# Minibinder substitutions against the Barbavirus head decoration protein

The binder covered a mostly looped surface of the Barbavirus head decoration protein. A short helix lay at its centre, flanked by a loop of mixed charged and nonpolar residues and by the protein's C-terminal tail. The 65-residue minibinder met this surface mainly through its first two helices and the loop that followed them.

Target sequence: MAIGVTKVASDFTNESDLIKHESGKIWGYCRGNVTVAAAKVRGDLIQADGALAATEAAIVGVVINDTAAGESAQYLKRGECGVLKTALVYAALTPATVDARLEALGIQVIREYV

Starting binder sequence: SMYKRYQEALKIFNQIFDNEMRVMKRDGGGAPLTEADLMEIIMKALARMREEYPEEFVLLMEMMQ

All structures and binding effects described here were computed, not measured. Each variant was made from the current lead, the best design up to that point, and compared with it. Substitutions always refer to the binder.

## Helices 1 and 2 around the target's central helix

Glu8Ala + Val23Ile ranked far lower than the starting design, and no reliable bound arrangement was found. In helix 1, Glu8 had only grazed target Tyr113, while Val23 had rested against target Val89. The larger isoleucine may have crowded that spot, but the two effects could not be separated.

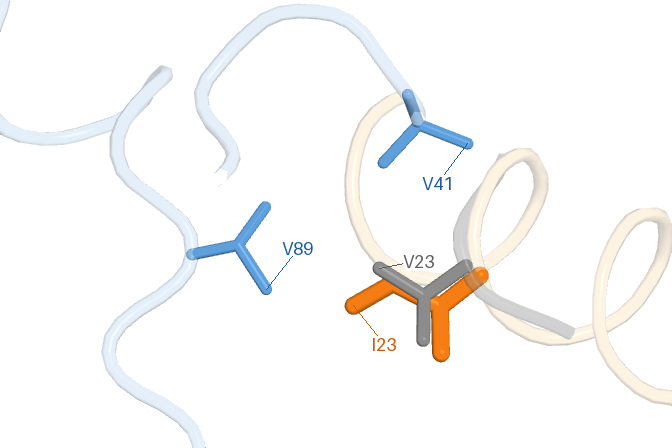
Val23Ile beside target Val41 and Val89, with the old side chain in gray, the new one in orange and target residues in blue. These views use one predicted model apiece and draw its polar contacts as dashes; some don't hold up in repeat predictions, and the text doesn't count them.

With Val23Ala alone, computed binding went down. Alanine only brushed target Val41 and Val89, suggesting that a methyl group was too small to maintain valine's nonpolar contact.

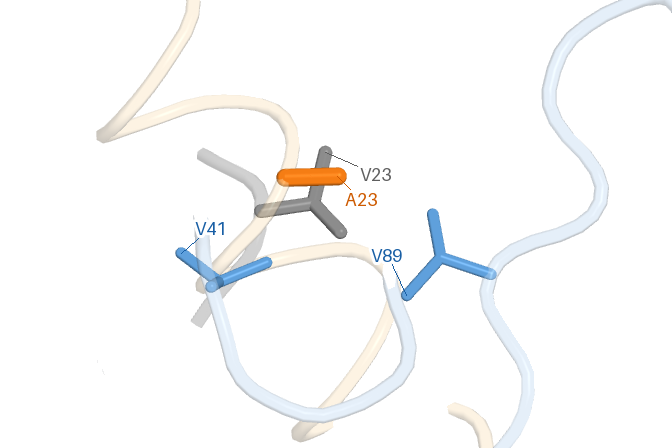
Val23Ala with target Val41 and Val89.

Glu52Lys, in helix 2, was a much poorer predicted binder and could not be placed reliably on the target. Glu52 had lain against target Lys85 and Tyr90, its backbone hydrogen-bonded to target Arg111. A positive charge near that lysine and arginine was probably repelled.

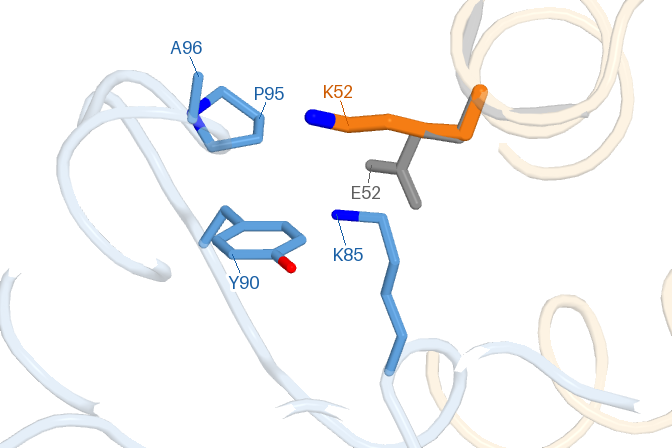
Glu52Lys, laid onto the earlier design's pose, with target Lys85, Tyr90 and Pro95.

Lys11Arg + Asn19Thr was predicted to bind more tightly and became the current lead. Both residues sat in helix 1. Lys11 had lacked a consistent partner, whereas arginine formed a salt bridge with target Glu112. Asn19 had hydrogen-bonded to the backbone of target Thr86, Ala87 and Leu88, and threonine kept only the bond to Thr86. Binder Arg22 also gained contact with target Val41. The new charge pair was a plausible cause, although neither substitution was tested alone.

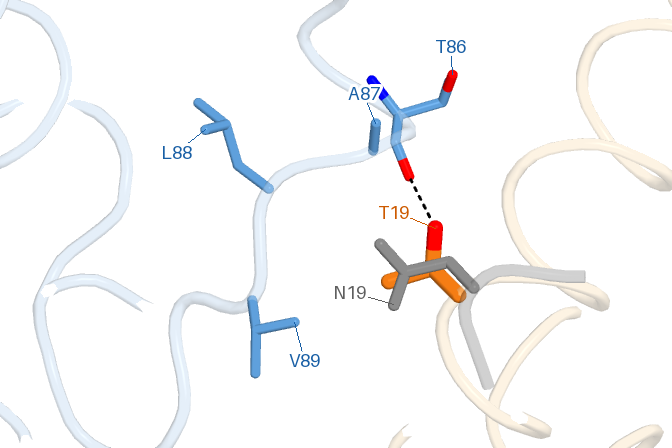
Asn19Thr with target Thr86, Ala87, Leu88 and Val89.

The predicted effect of Arg22Asn + Glu52Arg was strongly negative, leaving no dependable model of the complex. Arg22, in helix 1, had lain along target Val41 and Arg42 and paired with target Asp66, a bridge that neutral asparagine could not make. Position 52 had also turned positive again, so the result was consistent with repulsion there without isolating it.

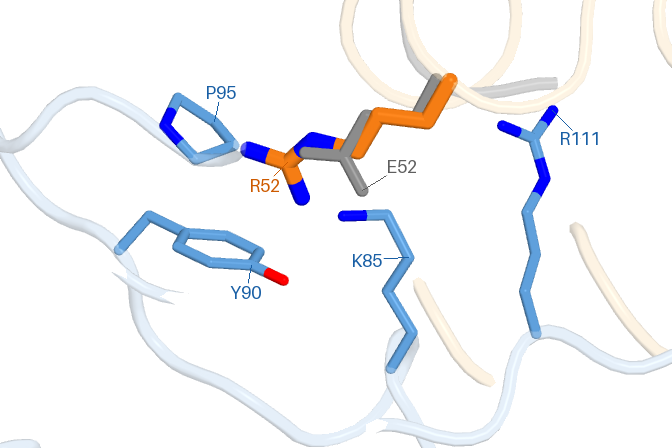
Glu52Arg with target Lys85, Tyr90 and Arg111.

Asp18Ala + Tyr53Asp left computed binding about unchanged, and the lead stayed. In helix 1, alanine gave up the salt bridge to target Arg42 but also removed a negative charge near target Asp17. In the loop after helix 2, Tyr53 had leaned on target Thr86 and Arg111, while aspartate formed a salt bridge with Arg111. Binder Arg22 traded target Asp66 for backbone hydrogen bonds. Gains and losses may have cancelled.

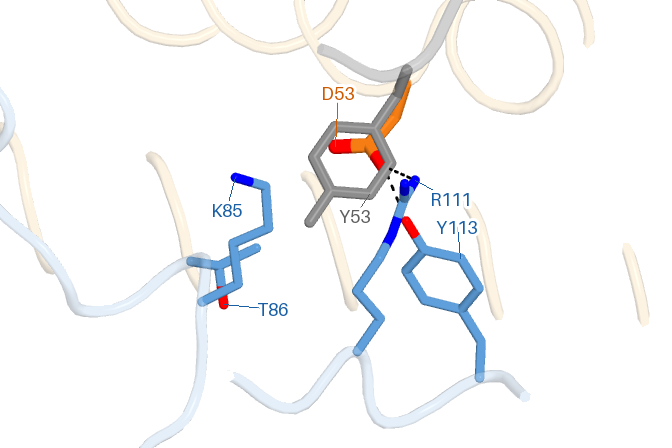
Tyr53Asp with target Lys85, Thr86 and Arg111.

Thr19Gln + Tyr53Glu was predicted to bind far more weakly. Glutamine abandoned threonine's bond to the target Thr86 backbone, instead hydrogen-bonding to target Arg42 and touching Ala87 and Val89. Glu53 paired with target Arg111 much as aspartate had. That similarity cast suspicion on the longer side chain at 19, though it did not establish the cause.

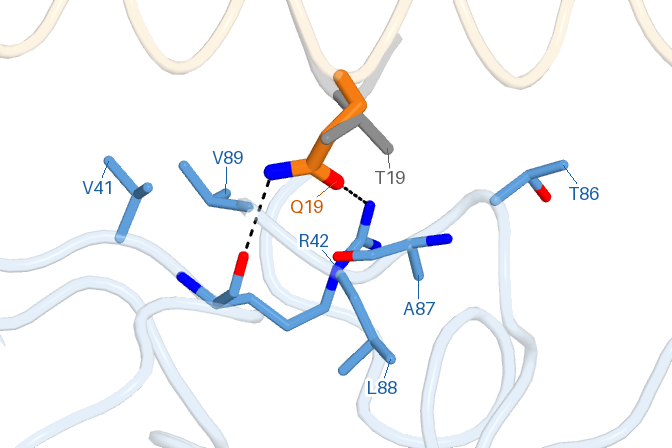
Thr19Gln with target Arg42, Thr86, Ala87 and Val89.

Computed binding fell sharply with Gln15Leu + Arg48Val. Leucine, in helix 1, still touched target Thr86 but lost glutamine's hydrogen bond to it and the contact with target Leu84. Arg48 had reached from helix 2 to target Tyr90 and hydrogen-bonded to the backbone of target Lys85 and Leu88, whereas valine made no lasting contact. Losing polar anchors on both helices probably outweighed the contacts gained by binder Glu52 and Tyr53.

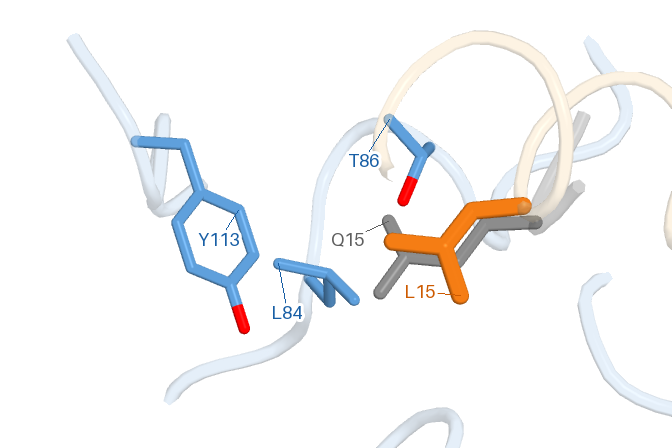
Gln15Leu with target Leu84, Thr86 and Tyr113.

## The target's C-terminal tail and the binder's loop

Glu8Leu ranked higher and was carried forward as the current lead. Glu8 had sat close to the like charge of target Glu112, and leucine settled against that same residue. The gain likely came from replacing repulsion with a close, uncharged contact.

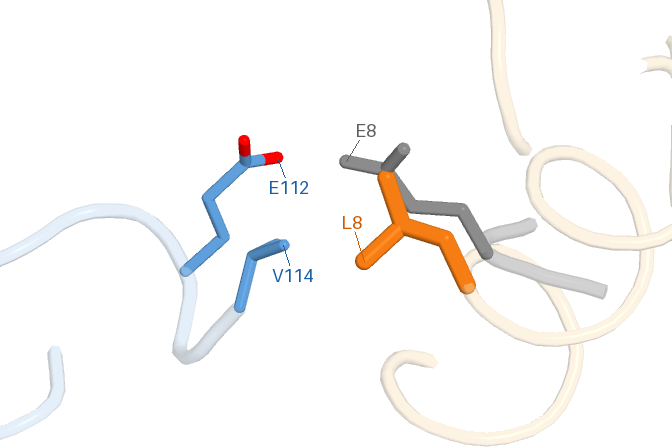
Glu8Leu with target Glu112 and Val114.

Leu8Arg made no clear difference to predicted binding and was not kept. Arginine lay against target Tyr113 rather than Glu112, while binder Gln15 gained a hydrogen bond to target Glu112. Position 8 thus appeared to accept quite different large side chains once the negative charge was gone.

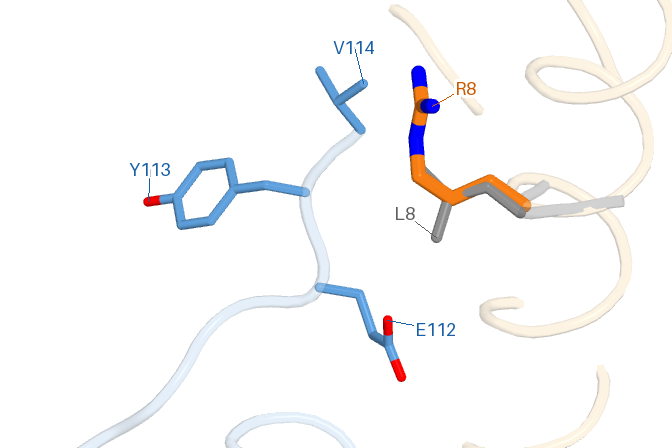
Leu8Arg with target Glu112, Tyr113 and Val114.

Gln15Lys + Tyr53Leu was a poorer predicted binder. Lysine formed a salt bridge with target Glu112, but it left target Thr86 and approached the positive charge of target Lys20. Leucine stayed against target Arg111 without tyrosine's contact to Thr86 or its hydrogen bond to the Arg111 backbone. Both positions had let go of Thr86, which may explain why the new bridge did not compensate.

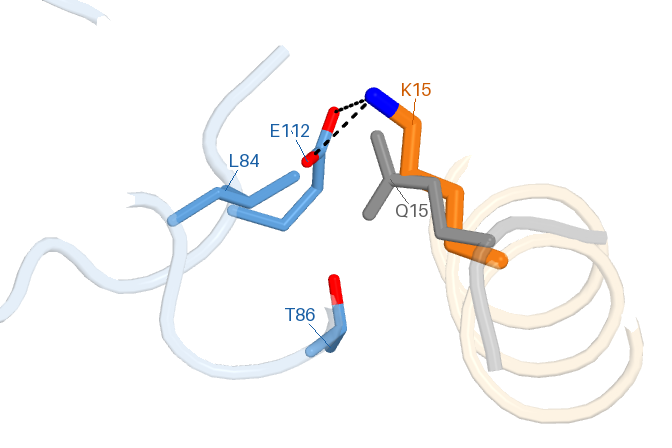
Gln15Lys with target Leu84, Thr86 and Glu112.

Tyr53Val ranked level with the current lead, which was retained. Valine lost the contact with target Thr86 and only skimmed target Arg111. The contacts did not explain why this cost so little, but tyrosine was evidently dispensable in the model.

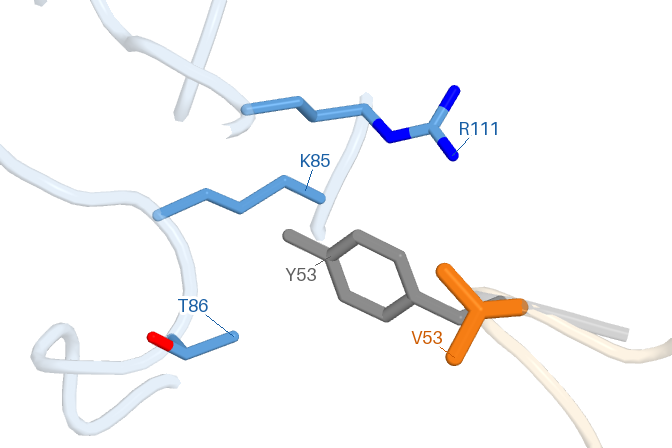
Tyr53Val with target Lys85, Thr86 and Arg111.

Computed binding went up with Glu51Gln + Tyr53Phe, making it the current lead. Position 51, in helix 2, had no persistent partner before or after. Phenylalanine lost tyrosine's hydrogen bond but lay against target Lys85 as well as Thr86 and Arg111. Elsewhere, binder Lys4 and Arg5 reached target Val114, and binder Gln15 hydrogen-bonded to target Glu112. The ring may have suited the nonpolar stems of the lysine and arginine, though removing the charge at 51 could also have contributed.

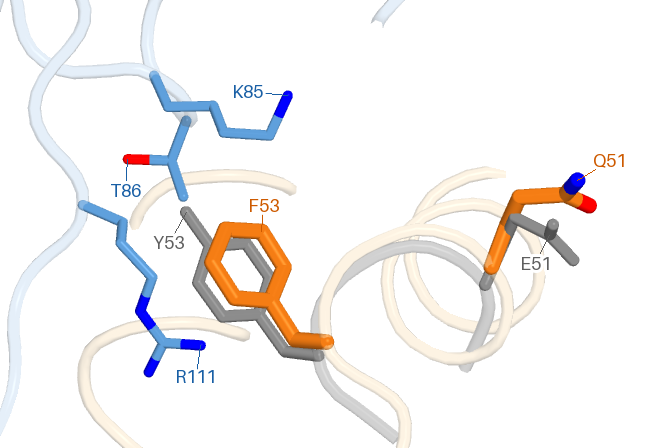
Tyr53Phe and Glu51Gln with target Lys85, Thr86 and Arg111.

## Helix 1 from the target's charged loop to its tail

Gln15Glu + Arg26Tyr ranked much lower. Glutamate kept a hydrogen bond to target Thr86 but exchanged target Leu84 and Glu112 for Tyr113, perhaps repelled by Glu112. Arg26 had stretched across target Ala39, Lys40 and Val41 and formed a salt bridge with target Asp44. Tyrosine kept only the Val41 contact and hydrogen-bonded to target Asp66 instead. Either substitution could have caused the drop.

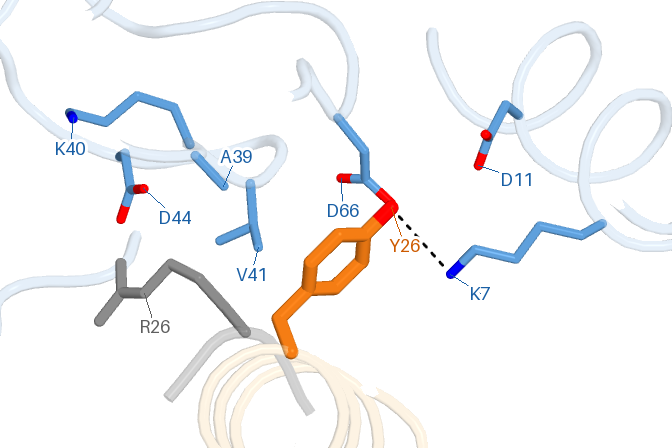
Arg26Tyr with target Ala39, Lys40, Val41, Asp44 and Asp66.

The predicted effect of Gln15Arg + Arg22Leu was roughly neutral, so neither was adopted. Arg15 replaced glutamine's hydrogen bonds with a salt bridge to target Glu112. Like lysine it neared target Lys20, but it stayed against both Leu84 and Thr86. Leu22 preserved the contacts with target Val41 and Arg42, shedding both the bridge to target Asp66 and the like charge beside Arg42. Those changes may have offset each other.

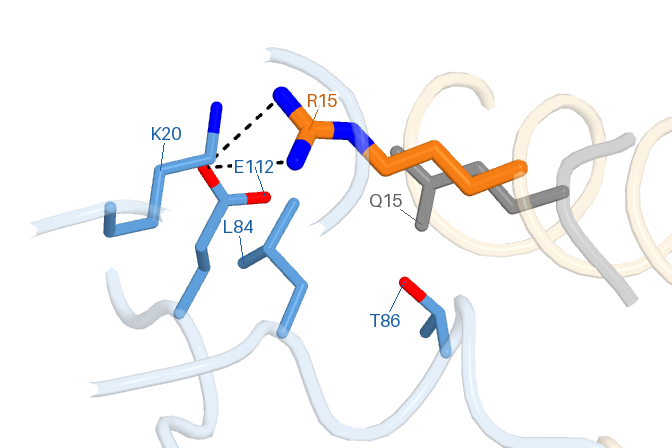
Gln15Arg with target Lys20, Leu84, Thr86 and Glu112.

Asp18Asn also left computed binding essentially as it was, and the lead stood. Asparagine lost the salt bridge to target Arg42 and found no replacement. Together with the alanine variant, this suggested that the bridge contributed little.

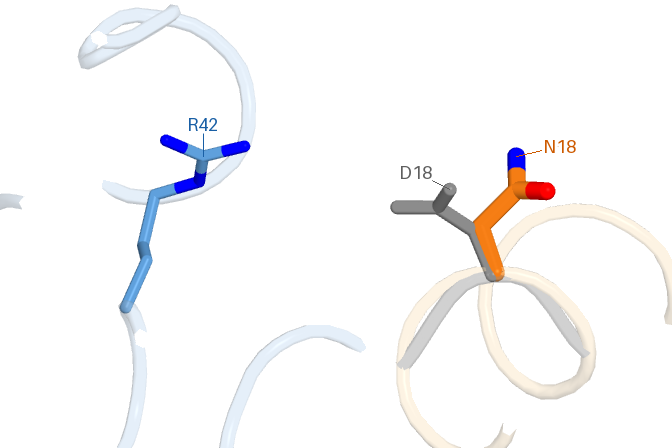
Asp18Asn with target Arg42.

## Around target Thr86 and Arg111

Thr19Tyr + Glu56Tyr was a far poorer predicted binder, with no trustworthy placement on the target. Thr19 had hydrogen-bonded to the target Thr86 backbone, and Glu56, in helix 3, had formed a salt bridge with target Arg111. A bulky ring may not have fitted at 19, and tyrosine at 56 could not supply the charge. Their separate effects were unresolved.

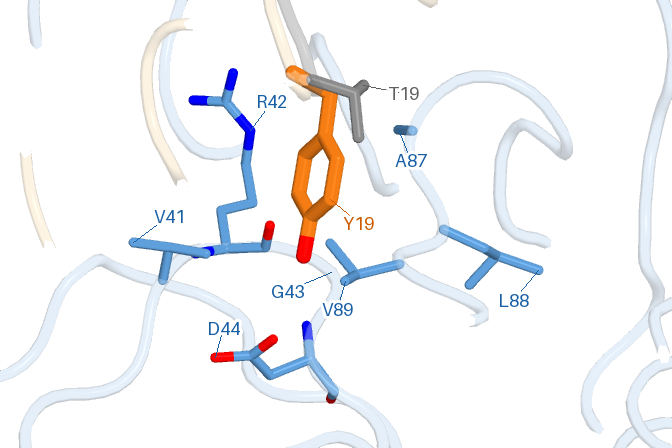
Thr19Tyr, laid onto the earlier design's pose, with target Val41, Arg42, Ala87 and Val89.

Lys4Gln + Gln15Gly was predicted to bind more weakly. Near the start of helix 1, glutamine lost lysine's contact with target Val114, as did the neighbouring binder Arg5. Gly15 made only faint contact with target Thr86 and none with Leu84 or Glu112. Glycine also tends to destabilize helices, making it a plausible but unproven cause.

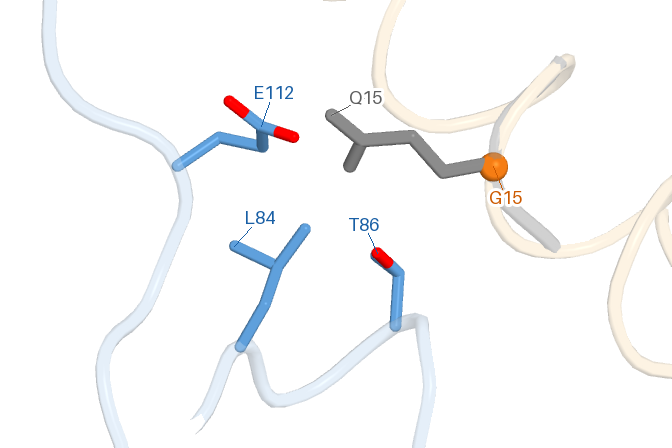
Gln15Gly with target Leu84, Thr86 and Glu112.

Glu56Leu alone sent computed binding steeply down. Leucine lost the salt bridge to target Arg111 and engaged nothing in its place. Binder Lys4, Arg5 and Leu8 also came away from target Val114. The acid at 56 therefore seemed to help hold the binder against the tail, consistent with the tyrosine variant.

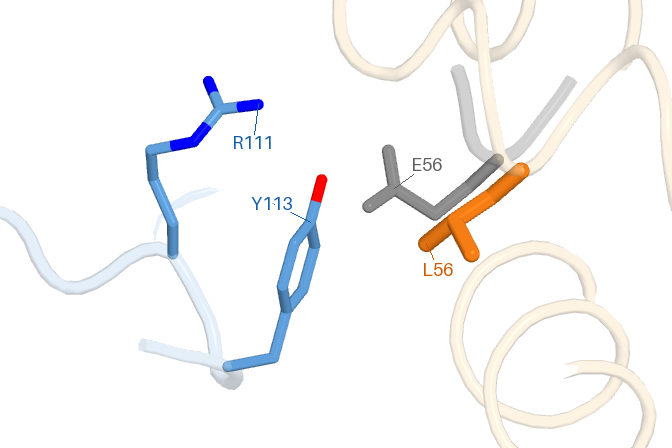
Glu56Leu with target Arg111 and Tyr113.

## The resulting interface

The best design overall carried Glu8Leu + Lys11Arg + Asn19Thr + Glu51Gln + Tyr53Phe. It ranked far higher than the starting design, and its interface was predicted with confidence.

Final binder sequence: SMYKRYQLALRIFNQIFDTEMRVMKRDGGGAPLTEADLMEIIMKALARMRQEFPEEFVLLMEMMQ

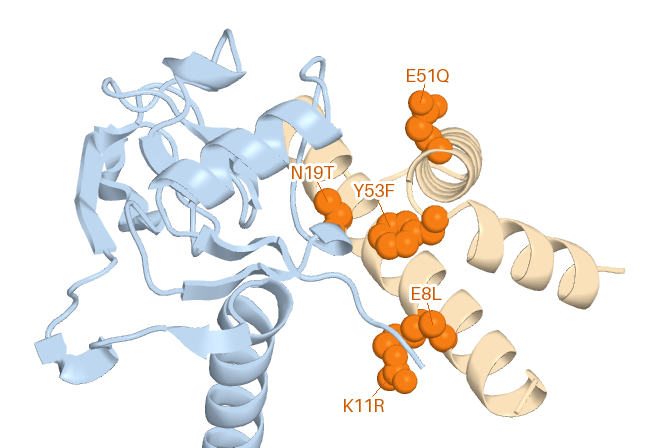
The whole final complex, with the target in pale blue, the binder in pale orange and side chains that differ from the start as orange spheres.

Along the target's tail, the predictions favored matching local charge: an acid at binder position 56 for target Arg111, and leucine or arginine rather than glutamate at 8, near target Glu112. Binder Arg11 also paired with Glu112, although its benefit was seen only alongside Thr19. The clearest single-substitution warnings were removing the acid at 56 and putting lysine in place of Glu52, beside target Lys85.

Around target Thr86, the favored binder had a small hydrogen-bonding residue at 19, glutamine or possibly arginine at 15, and Arg48 reaching the target backbone. Phenylalanine at 53 belonged to the best combination, though that position tolerated valine. Variants with larger residues at 19, or with leucine, lysine, glutamate or glycine at 15, all ranked lower, but each included a second substitution.

Toward the target's charged loop, the predictions favored binder Val23 against target Val89, with alanine apparently too small. They also supported keeping binder Arg26 paired with target Asp44, on the evidence of a double variant. The salt bridges from binder positions 18 and 22 looked less important, as both could be lost with little change in predicted binding.